# Side-chain replacements in a nanobody designed against a DUF1090 domain-containing protein

The target was a DUF1090 domain-containing protein from Pseudomonadota.

Target sequence: MKLAFKALLLVSLASPLYCAAQSKGCDAKRSSIEQEIAYARAHGNANRVDGLETALARLNANCTDESLKSEAQRKVAAAQKKLDERQHDLQKAKSEGKSAKKIAERQHKVDEAHADLERAQTEANE

Starting nanobody, numbered sequentially rather than by an antibody scheme: QVQLVESGGGLAKPGGSLRLSCVATGTLYGLSSMGWYRQAPGKDRELVAEIFTAGVTLYADSVKGRFTISRDDAKNAVYLQMSDLKSEDTAVYYCNIRLVYLDRGRKVAEDYWGQGTRVTVSS

Predicted complex (target, then binder):
């Protein structure tokens, strides 16, 4: 653990501001996998290295910024649909005269779905 | 076909410095990392330092703080700056390139090696 933490920490600190500023896209995903490979190799975990190299090879073969944008757009669409459903549930509870407690529960679900949508929109614009 | 040309080895005194260089030529499809390994007499080859395409580095504990790996993407070159050399650093140093890619949906990993450059640290 001690030596492995030092090796992992050195890798993690190599470009802290760089990683934070460029944490999106295919290059960011590649860097993340490379950091995990370095950690696993430093700890002698050959099976983990093999699995991570498989993930790296799949990333390099299939990842383009266009494919990530398409996936992000699908996530935004899914989050929007969930928000619409929660808003419908809330309006139905109000029209049926449900208790204040039940209406508050539905409102919390709307607020949650709204926050999820904002997160997905932020990721899609990066 | 990948070929590696190493240079920079030689004789050094304890506390001294050497800089190893390695230039790769050929097709580097799936390039994952470049690095340096070493093999002392009677010992297995061991990793010294590795640098990945996104700049992530890995060092053996025995060389941390004394050795620095770097790369020049325009030249497809990797360098090992060795400082504060010790007698236990005496070994043949090998440049390595690791390619990782998919072949028919399966992961393939290929290592290419230089012929080695000898580093001797003695009084």

All structures and effects were computed predictions, and none was measured in a laboratory.

## Step 1: p.Thr53Arg + p.Val56Tyr + p.Val100Arg

Under p.Thr53Arg + p.Val56Tyr + p.Val100Arg, the predicted affinity of the starting nanobody fell. In its CDR2 loop, Thr53 had hydrogen-bonded to target Glu34, and Val56 had rested against target Glu34 and Gln35. In CDR3, Val100 had lain against target Glu53. The variant could not be placed reliably, so crowding by the larger side chains was only a possible explanation. The starting design was retained.

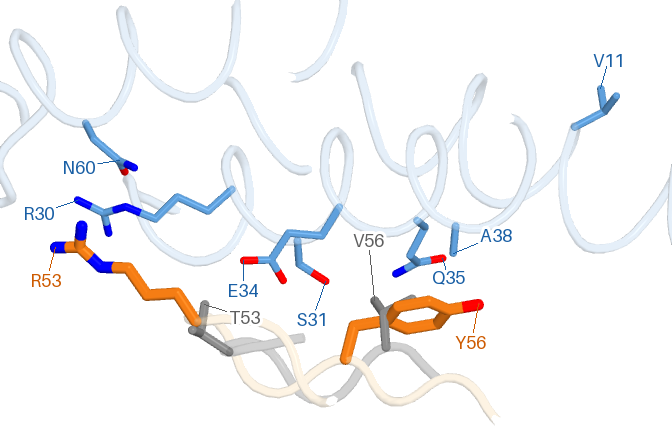
Binder p.Val56Tyr and p.Thr53Arg are shown with target Arg30, Glu34 and Gln35, with old side chains gray, new ones orange and target residues blue. Each close-up shows one of several predicted models, with close polar atoms joined by dashes; the text follows the consensus of the predictions, so the two can differ.

## Step 2: p.Phe52Ile + p.Arg98Pro + p.Tyr101Glu

When p.Phe52Ile + p.Arg98Pro + p.Tyr101Glu was introduced into the starting design, predicted binding was greatly weakened. Binder Phe52 had covered target Glu34 and Ile37, while binder Tyr101 had only grazed target Ala57. Binder Arg98 had formed a salt bridge with target Glu53, despite lying near the like-charged target Arg41. Proline cannot form that bridge and may have distorted CDR3, but no dependable model of the complex emerged. The replacements were discarded.

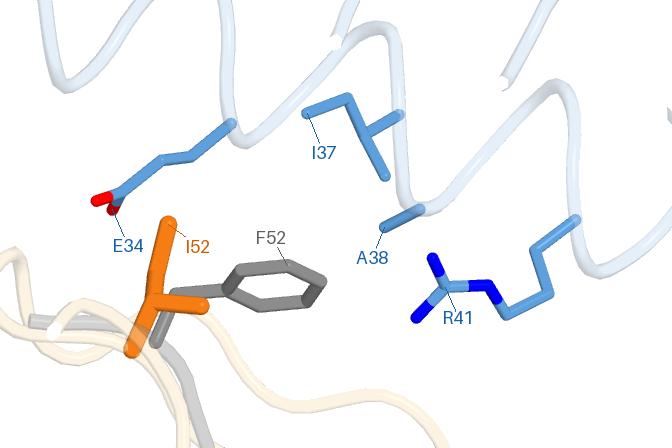
Binder p.Phe52Ile is overlaid on the earlier design's pose, with target Glu34, Ile37, Ala38 and Arg41.

## Step 3: p.Phe52Tyr + p.Thr53Lys

Compared with the starting design, the p.Phe52Tyr + p.Thr53Lys variant was predicted to bind better. Binder Tyr52 preserved the ring's contacts with target Glu34 and Ile37. Binder Lys53 kept the backbone hydrogen bond to target Glu34, gave up the side-chain one, and lay against target Arg30 despite their shared positive charge.

The nanobody also shifted. Its framework Tyr37 gained a hydrogen bond to target Arg41, and its Arg98 no longer sat near that arginine. Binder Ala54 and Val100 reached target Arg30 and Ala57, respectively. This rearrangement may have outweighed the new repulsion, although neither replacement could be credited alone. Both were carried forward.

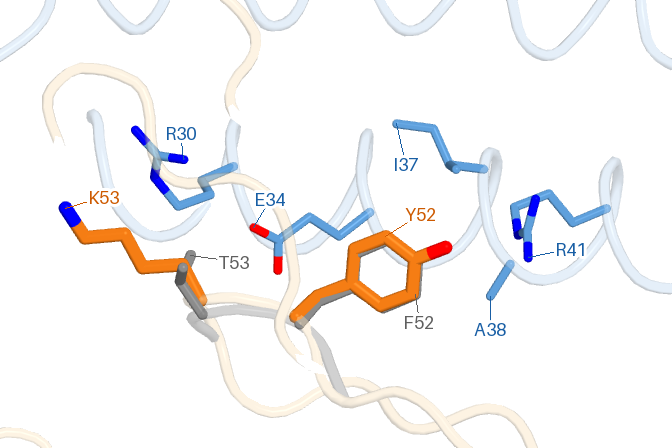
Binder p.Phe52Tyr and p.Thr53Lys are shown with target Arg30, Glu34, Ile37 and Arg41.

## Step 4: p.Tyr29Leu + p.Tyr101Val + p.Leu102Met

Of the best design so far and its p.Tyr29Leu + p.Tyr101Val + p.Leu102Met variant, the former was by far the better predicted binder and was kept. Binder Tyr29, in CDR1, had brushed target Asn60 and Ala61, and binder Tyr101 had skimmed target Ala57. Binder Leu102 had nestled against target Ala57, Arg58 and Ala61. The variant's placement was uncertain. Flexible methionine may have fitted that patch less well, or the tyrosines may have supported the loops.

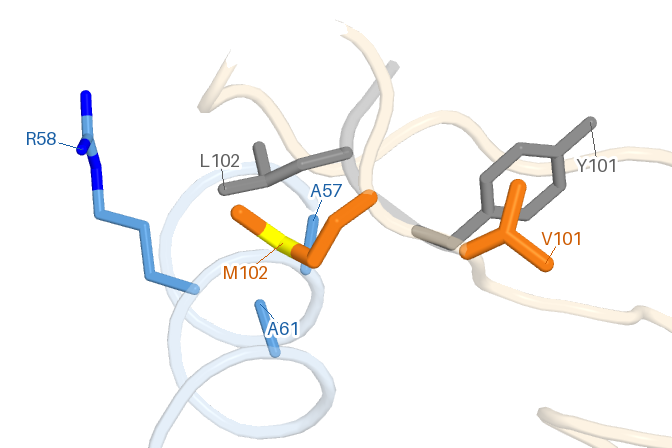
Binder p.Leu102Met and p.Tyr101Val are overlaid on the earlier design's pose, with target Ala57, Arg58 and Ala61.

## Step 5: p.Val56Ile + p.Val100Ala

Under p.Val56Ile + p.Val100Ala, modelled affinity moved downward. Binder Ile56 met target Glu34 and Gln35 as valine had. Binder Val100 had contacted target Glu53 and Ala57 and made a backbone hydrogen bond to target Asn60, whereas alanine retained only a marginal contact with Ala57. The smaller side chain at position 100 was therefore the likelier cause. Neither replacement was kept.

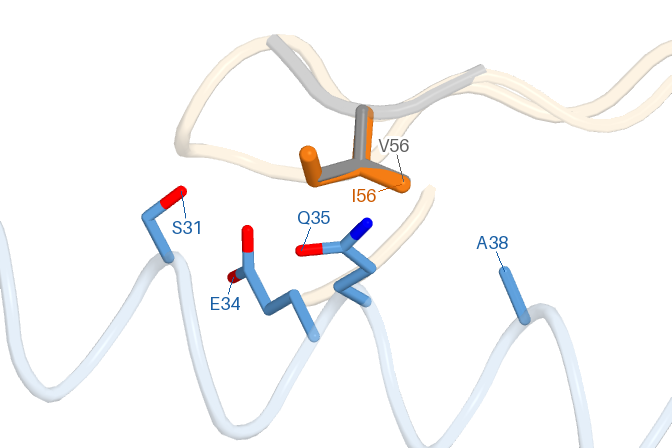
Binder p.Val56Ile is shown with target Ser31, Glu34, Gln35 and Ala38.

## Step 6: p.Val56Phe

When p.Val56Phe was introduced into the best design so far, predicted binding was essentially unchanged. The ring kept valine's contact with target Gln35 but not with Glu34. Binder Tyr52 gained contact with target Ala38, while binder Lys53 and Ala54 parted from target Arg30, removing both packing and a like-charge pairing. These changes plausibly cancelled out, and valine was retained.

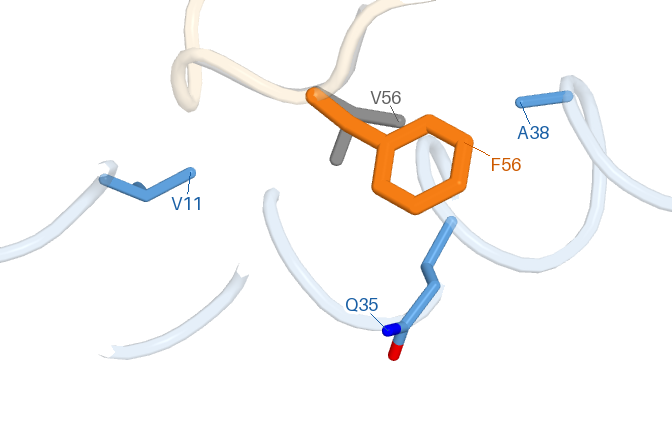
Binder p.Val56Phe is shown with target Val11, Gln35 and Ala38, with the old binder overlaid on the new pose.

## Step 7: p.Gly30Thr + p.Leu31Gln + p.Leu58Phe

Next to the best design so far, the p.Gly30Thr + p.Leu31Gln + p.Leu58Phe variant was predicted to bind far worse. In CDR1, Thr30 lost glycine's faint contact with target Asn60. Binder Gln31 settled against that asparagine, whereas leucine had grazed target Arg30. In CDR2, Phe58 met target Ala42 instead of Ala38. Binder Val100 also lost its contact with target Ala57 and its backbone hydrogen bond to target Asn60, suggesting that the disturbance extended to CDR3. The set was dropped.

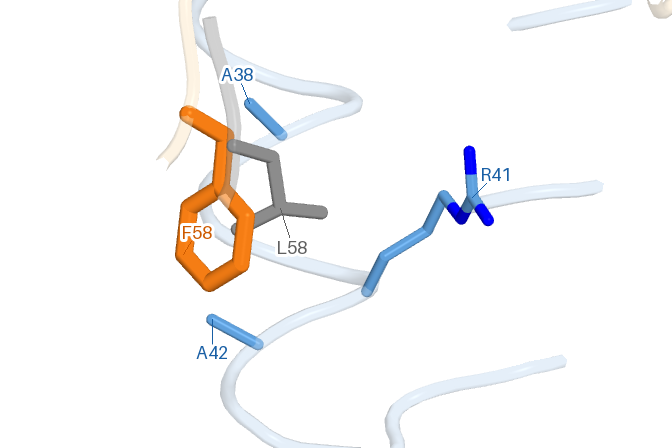
Binder p.Leu58Phe is shown with target Ala38, Arg41 and Ala42.

## Step 8: p.Tyr52Phe + p.Lys53Leu + p.Lys107Arg

Between the best design so far and the p.Tyr52Phe + p.Lys53Leu + p.Lys107Arg variant, the better predicted binder was the existing design. In CDR3, Arg107 reproduced lysine's salt bridges with target Asp50 and Glu53. Binder Phe52 added target Ala38 to the ring's contacts, but binder Leu53 only skimmed target Arg30 and Glu34, without lysine's backbone hydrogen bond.

The nanobody shifted, so that target Arg41 lost its hydrogen bond with binder Tyr37 and again lay near binder Arg98. Binder Val100 lost its contacts with target Ala57 and Asn60. This partial reversal of step 3 pointed tentatively to the CDR2 pair. No replacement was kept.

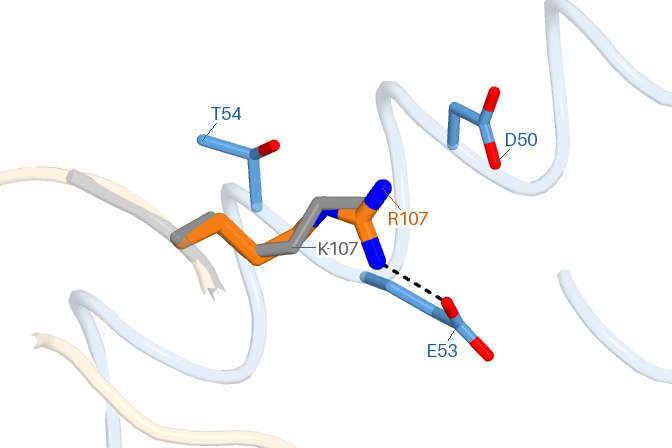
Binder p.Lys107Arg is shown with target Asp50, Glu53 and Thr54, with the old binder overlaid on the new pose.

## Step 9: p.Ala54Thr

Under p.Ala54Thr, predicted affinity rose. Binder Ala54 had sat against target Arg30 and Ser31, with a backbone hydrogen bond to target Glu34. Threonine preserved these interactions and added both packing and a side-chain hydrogen bond with Glu34. A small hydroxyl donor suits an adjacent carboxylate, which probably accounted for the gain. The replacement was carried forward.

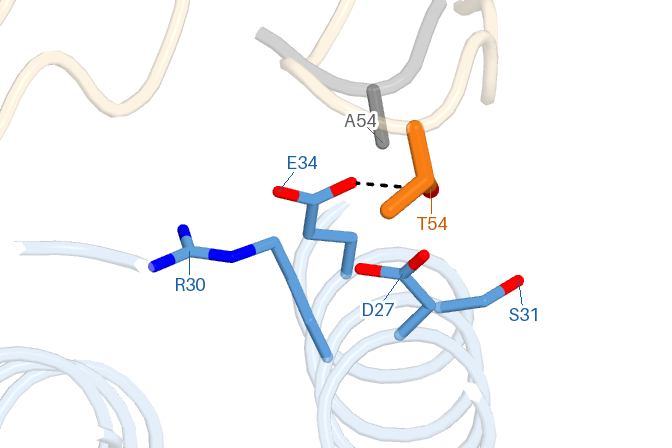
Binder p.Ala54Thr is shown with target Asp27, Arg30, Ser31 and Glu34.

## Step 10: p.Glu50Asp + p.Gly55Lys + p.Glu110Ser

When p.Glu50Asp + p.Gly55Lys + p.Glu110Ser was introduced into the best design so far, computed binding improved. Binder Asp50 lost glutamate's packing against target Arg41 but kept the salt bridge, and binder Tyr52 gained a hydrogen bond to the same arginine. Binder Val100 lost contact with target Ala57. The shorter acid may have allowed a better polar network around Arg41. Binder positions 55 and 110 made no persistent target contact before or after, although indirect effects remained possible. All three replacements were carried forward.

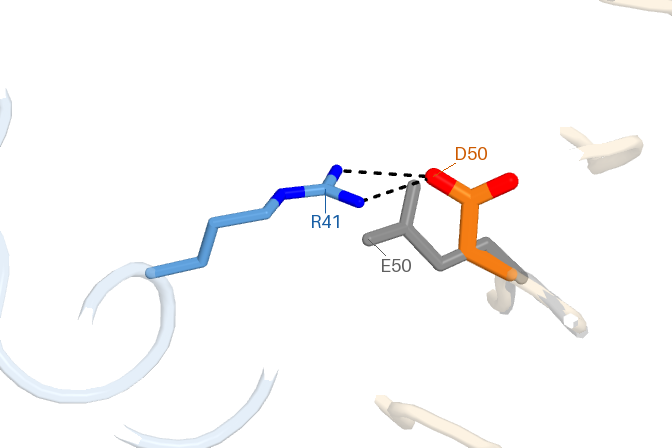
Binder p.Glu50Asp is shown with target Arg41.

## Step 11: p.Tyr52Asn + p.Tyr101Met

Relative to the best design so far, the p.Tyr52Asn + p.Tyr101Met variant was predicted to bind much worse and was set aside. Binder Tyr52 had spanned target Glu34 and Ile37 while hydrogen-bonding to target Arg41, whereas binder Tyr101 had hardly reached target Ala57. Asparagine was probably too short and polar to replace the ring at position 52. However, the variant had no reliable binding mode, and a structural role for Tyr101 could not be excluded.

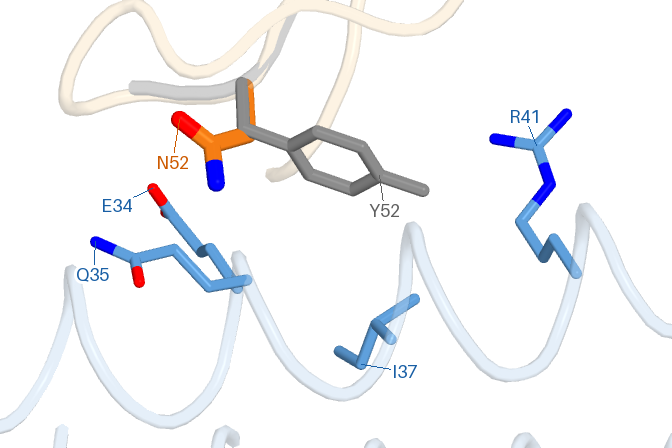
Binder p.Tyr52Asn is overlaid on the earlier design's pose, with target Glu34, Gln35, Ile37 and Arg41.

## Step 12: p.Thr54His + p.Val56Asn + p.Arg98Lys

Of the p.Thr54His + p.Val56Asn + p.Arg98Lys variant and the best design so far, the latter was predicted to bind far better and was retained. Binder His54 still engaged target Glu34 but exchanged threonine's hydrogen bond to target Ser31 for one to target Asp27. Binder Asn56 kept valine's contacts and added hydrogen bonds to target Glu34 and the Ser31 backbone. Binder Lys98 maintained the salt bridge with target Glu53. These apparently favorable contacts did not explain the loss.

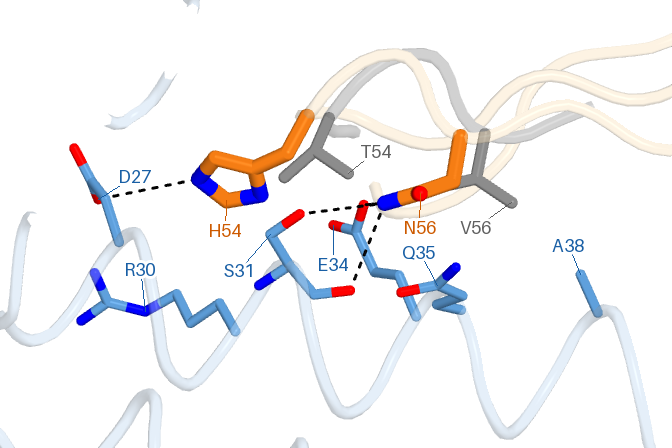
Binder p.Thr54His and p.Val56Asn are shown with target Asp27, Ser31, Glu34 and Gln35.

## Step 13: p.Tyr52Phe + p.Lys53Leu

Under p.Tyr52Phe + p.Lys53Leu, expected affinity declined. Binder Phe52 contacted target Glu34, Ile37 and Ala38 but lacked the hydroxyl that had bonded to target Arg41. Binder Lys53 had by then only grazed target Arg30 and Glu34, and leucine restored a backbone hydrogen bond to Glu34. Binder Leu102 lost contact with target Ala61. The missing hydroxyl was a plausible cause, though it was not tested alone. The pair was discarded.

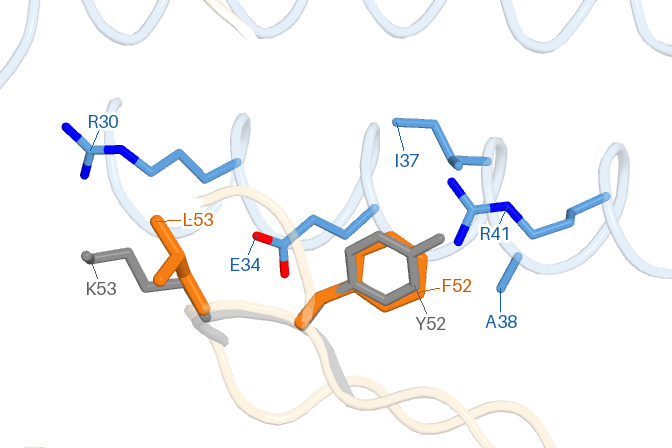
Binder p.Tyr52Phe and p.Lys53Leu are shown with target Arg30, Glu34, Ile37, Ala38 and Arg41.

## Step 14: p.Ala109Tyr

When p.Ala109Tyr was introduced into the best design so far, predicted binding was sharply weakened. In CDR3, Ala109 had scarcely touched target Glu53, whereas tyrosine lay directly against it. Binder Arg98 lost its salt bridge with that glutamate and came near the positive target Arg41. The ring thus appeared to gain contact at the cost of a more valuable charge pair. Alanine was retained.

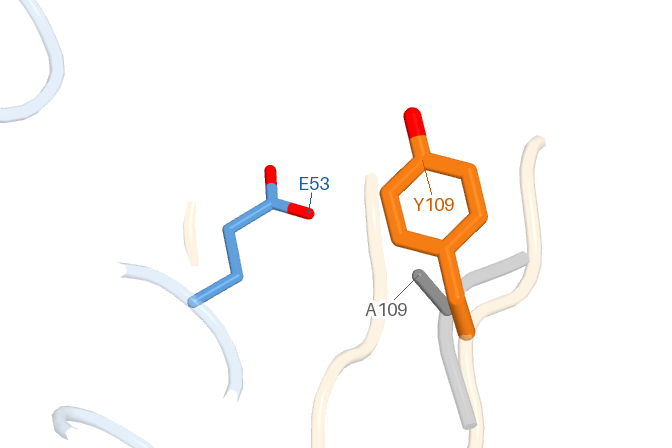
Binder p.Ala109Tyr is shown with target Glu53, with the old binder overlaid on the new pose.

## Step 15: p.Asp50Asn + p.Thr54Ile + p.Arg98Tyr

Next to the best design so far, the p.Asp50Asn + p.Thr54Ile + p.Arg98Tyr variant was predicted to bind far worse. It lacked the charges that had paired binder Asp50 with target Arg41 and binder Arg98 with target Glu53. It also lacked the binder Thr54 hydroxyl, which had bonded to target Ser31 and Glu34. Losing these polar anchors together was a likely cause, although no trustworthy complex was obtained. The replacements were not kept.

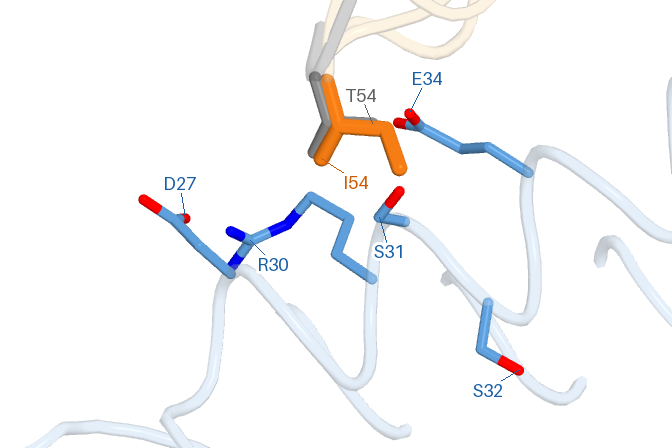
Binder p.Thr54Ile is overlaid on the earlier design's pose, with target Asp27, Arg30, Ser31 and Glu34.

## Final design: p.Glu50Asp + p.Phe52Tyr + p.Thr53Lys + p.Ala54Thr + p.Gly55Lys + p.Glu110Ser

The best design overall combined steps 3, 9 and 10. It was predicted to bind far better than the starting nanobody, and its interface was modelled with confidence.

Final sequence: QVQLVESGGGLAKPGGSLRLSCVATGTLYGLSSMGWYRQAPGKDRELVADIYKTKVTLYADSVKGRFTISRDDAKNAVYLQMSDLKSEDTAVYYCNIRLVYLDRGRKVASDYWGQGTRVTVSS

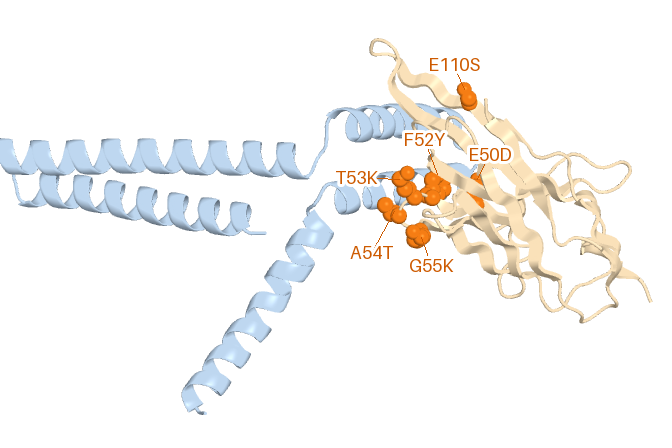
The final complex is shown with the target pale blue, the binder pale orange and the side chains that differ from the start as orange spheres.

On this helical target surface, the predictions favored complementary charges. Target Arg41 was best served by a short acid at binder position 50, supported by hydrogen bonds from binder Tyr37 and Tyr52. The ring of Tyr52 also covered target Glu34 and Ile37. Target Glu53 paired with binder Arg98 and Lys107, and the latter also bridged to target Asp50. At binder position 54, threonine's small hydroxyl-bearing side chain suited target Ser31 and Glu34 and gave the only gain traced to a single replacement.

Around these polar anchors, the favored design kept aliphatic side chains: Val56 against target Glu34 and Gln35, Leu58 against target Arg41, Val100 against target Glu53, and Leu102 against target Ala57, Arg58 and Ala61. Binder position 56 tolerated phenylalanine without benefit.

The predictions argued against a bulky ring at binder position 109. With less certainty, because the replacements came in groups, they also disfavored removing the binder's salt-bridging charges, losing the ring or hydroxyl of Tyr52, and altering positions 29 to 31 or 100 to 102. Additional hydrogen bonds alone did not ensure better predicted binding.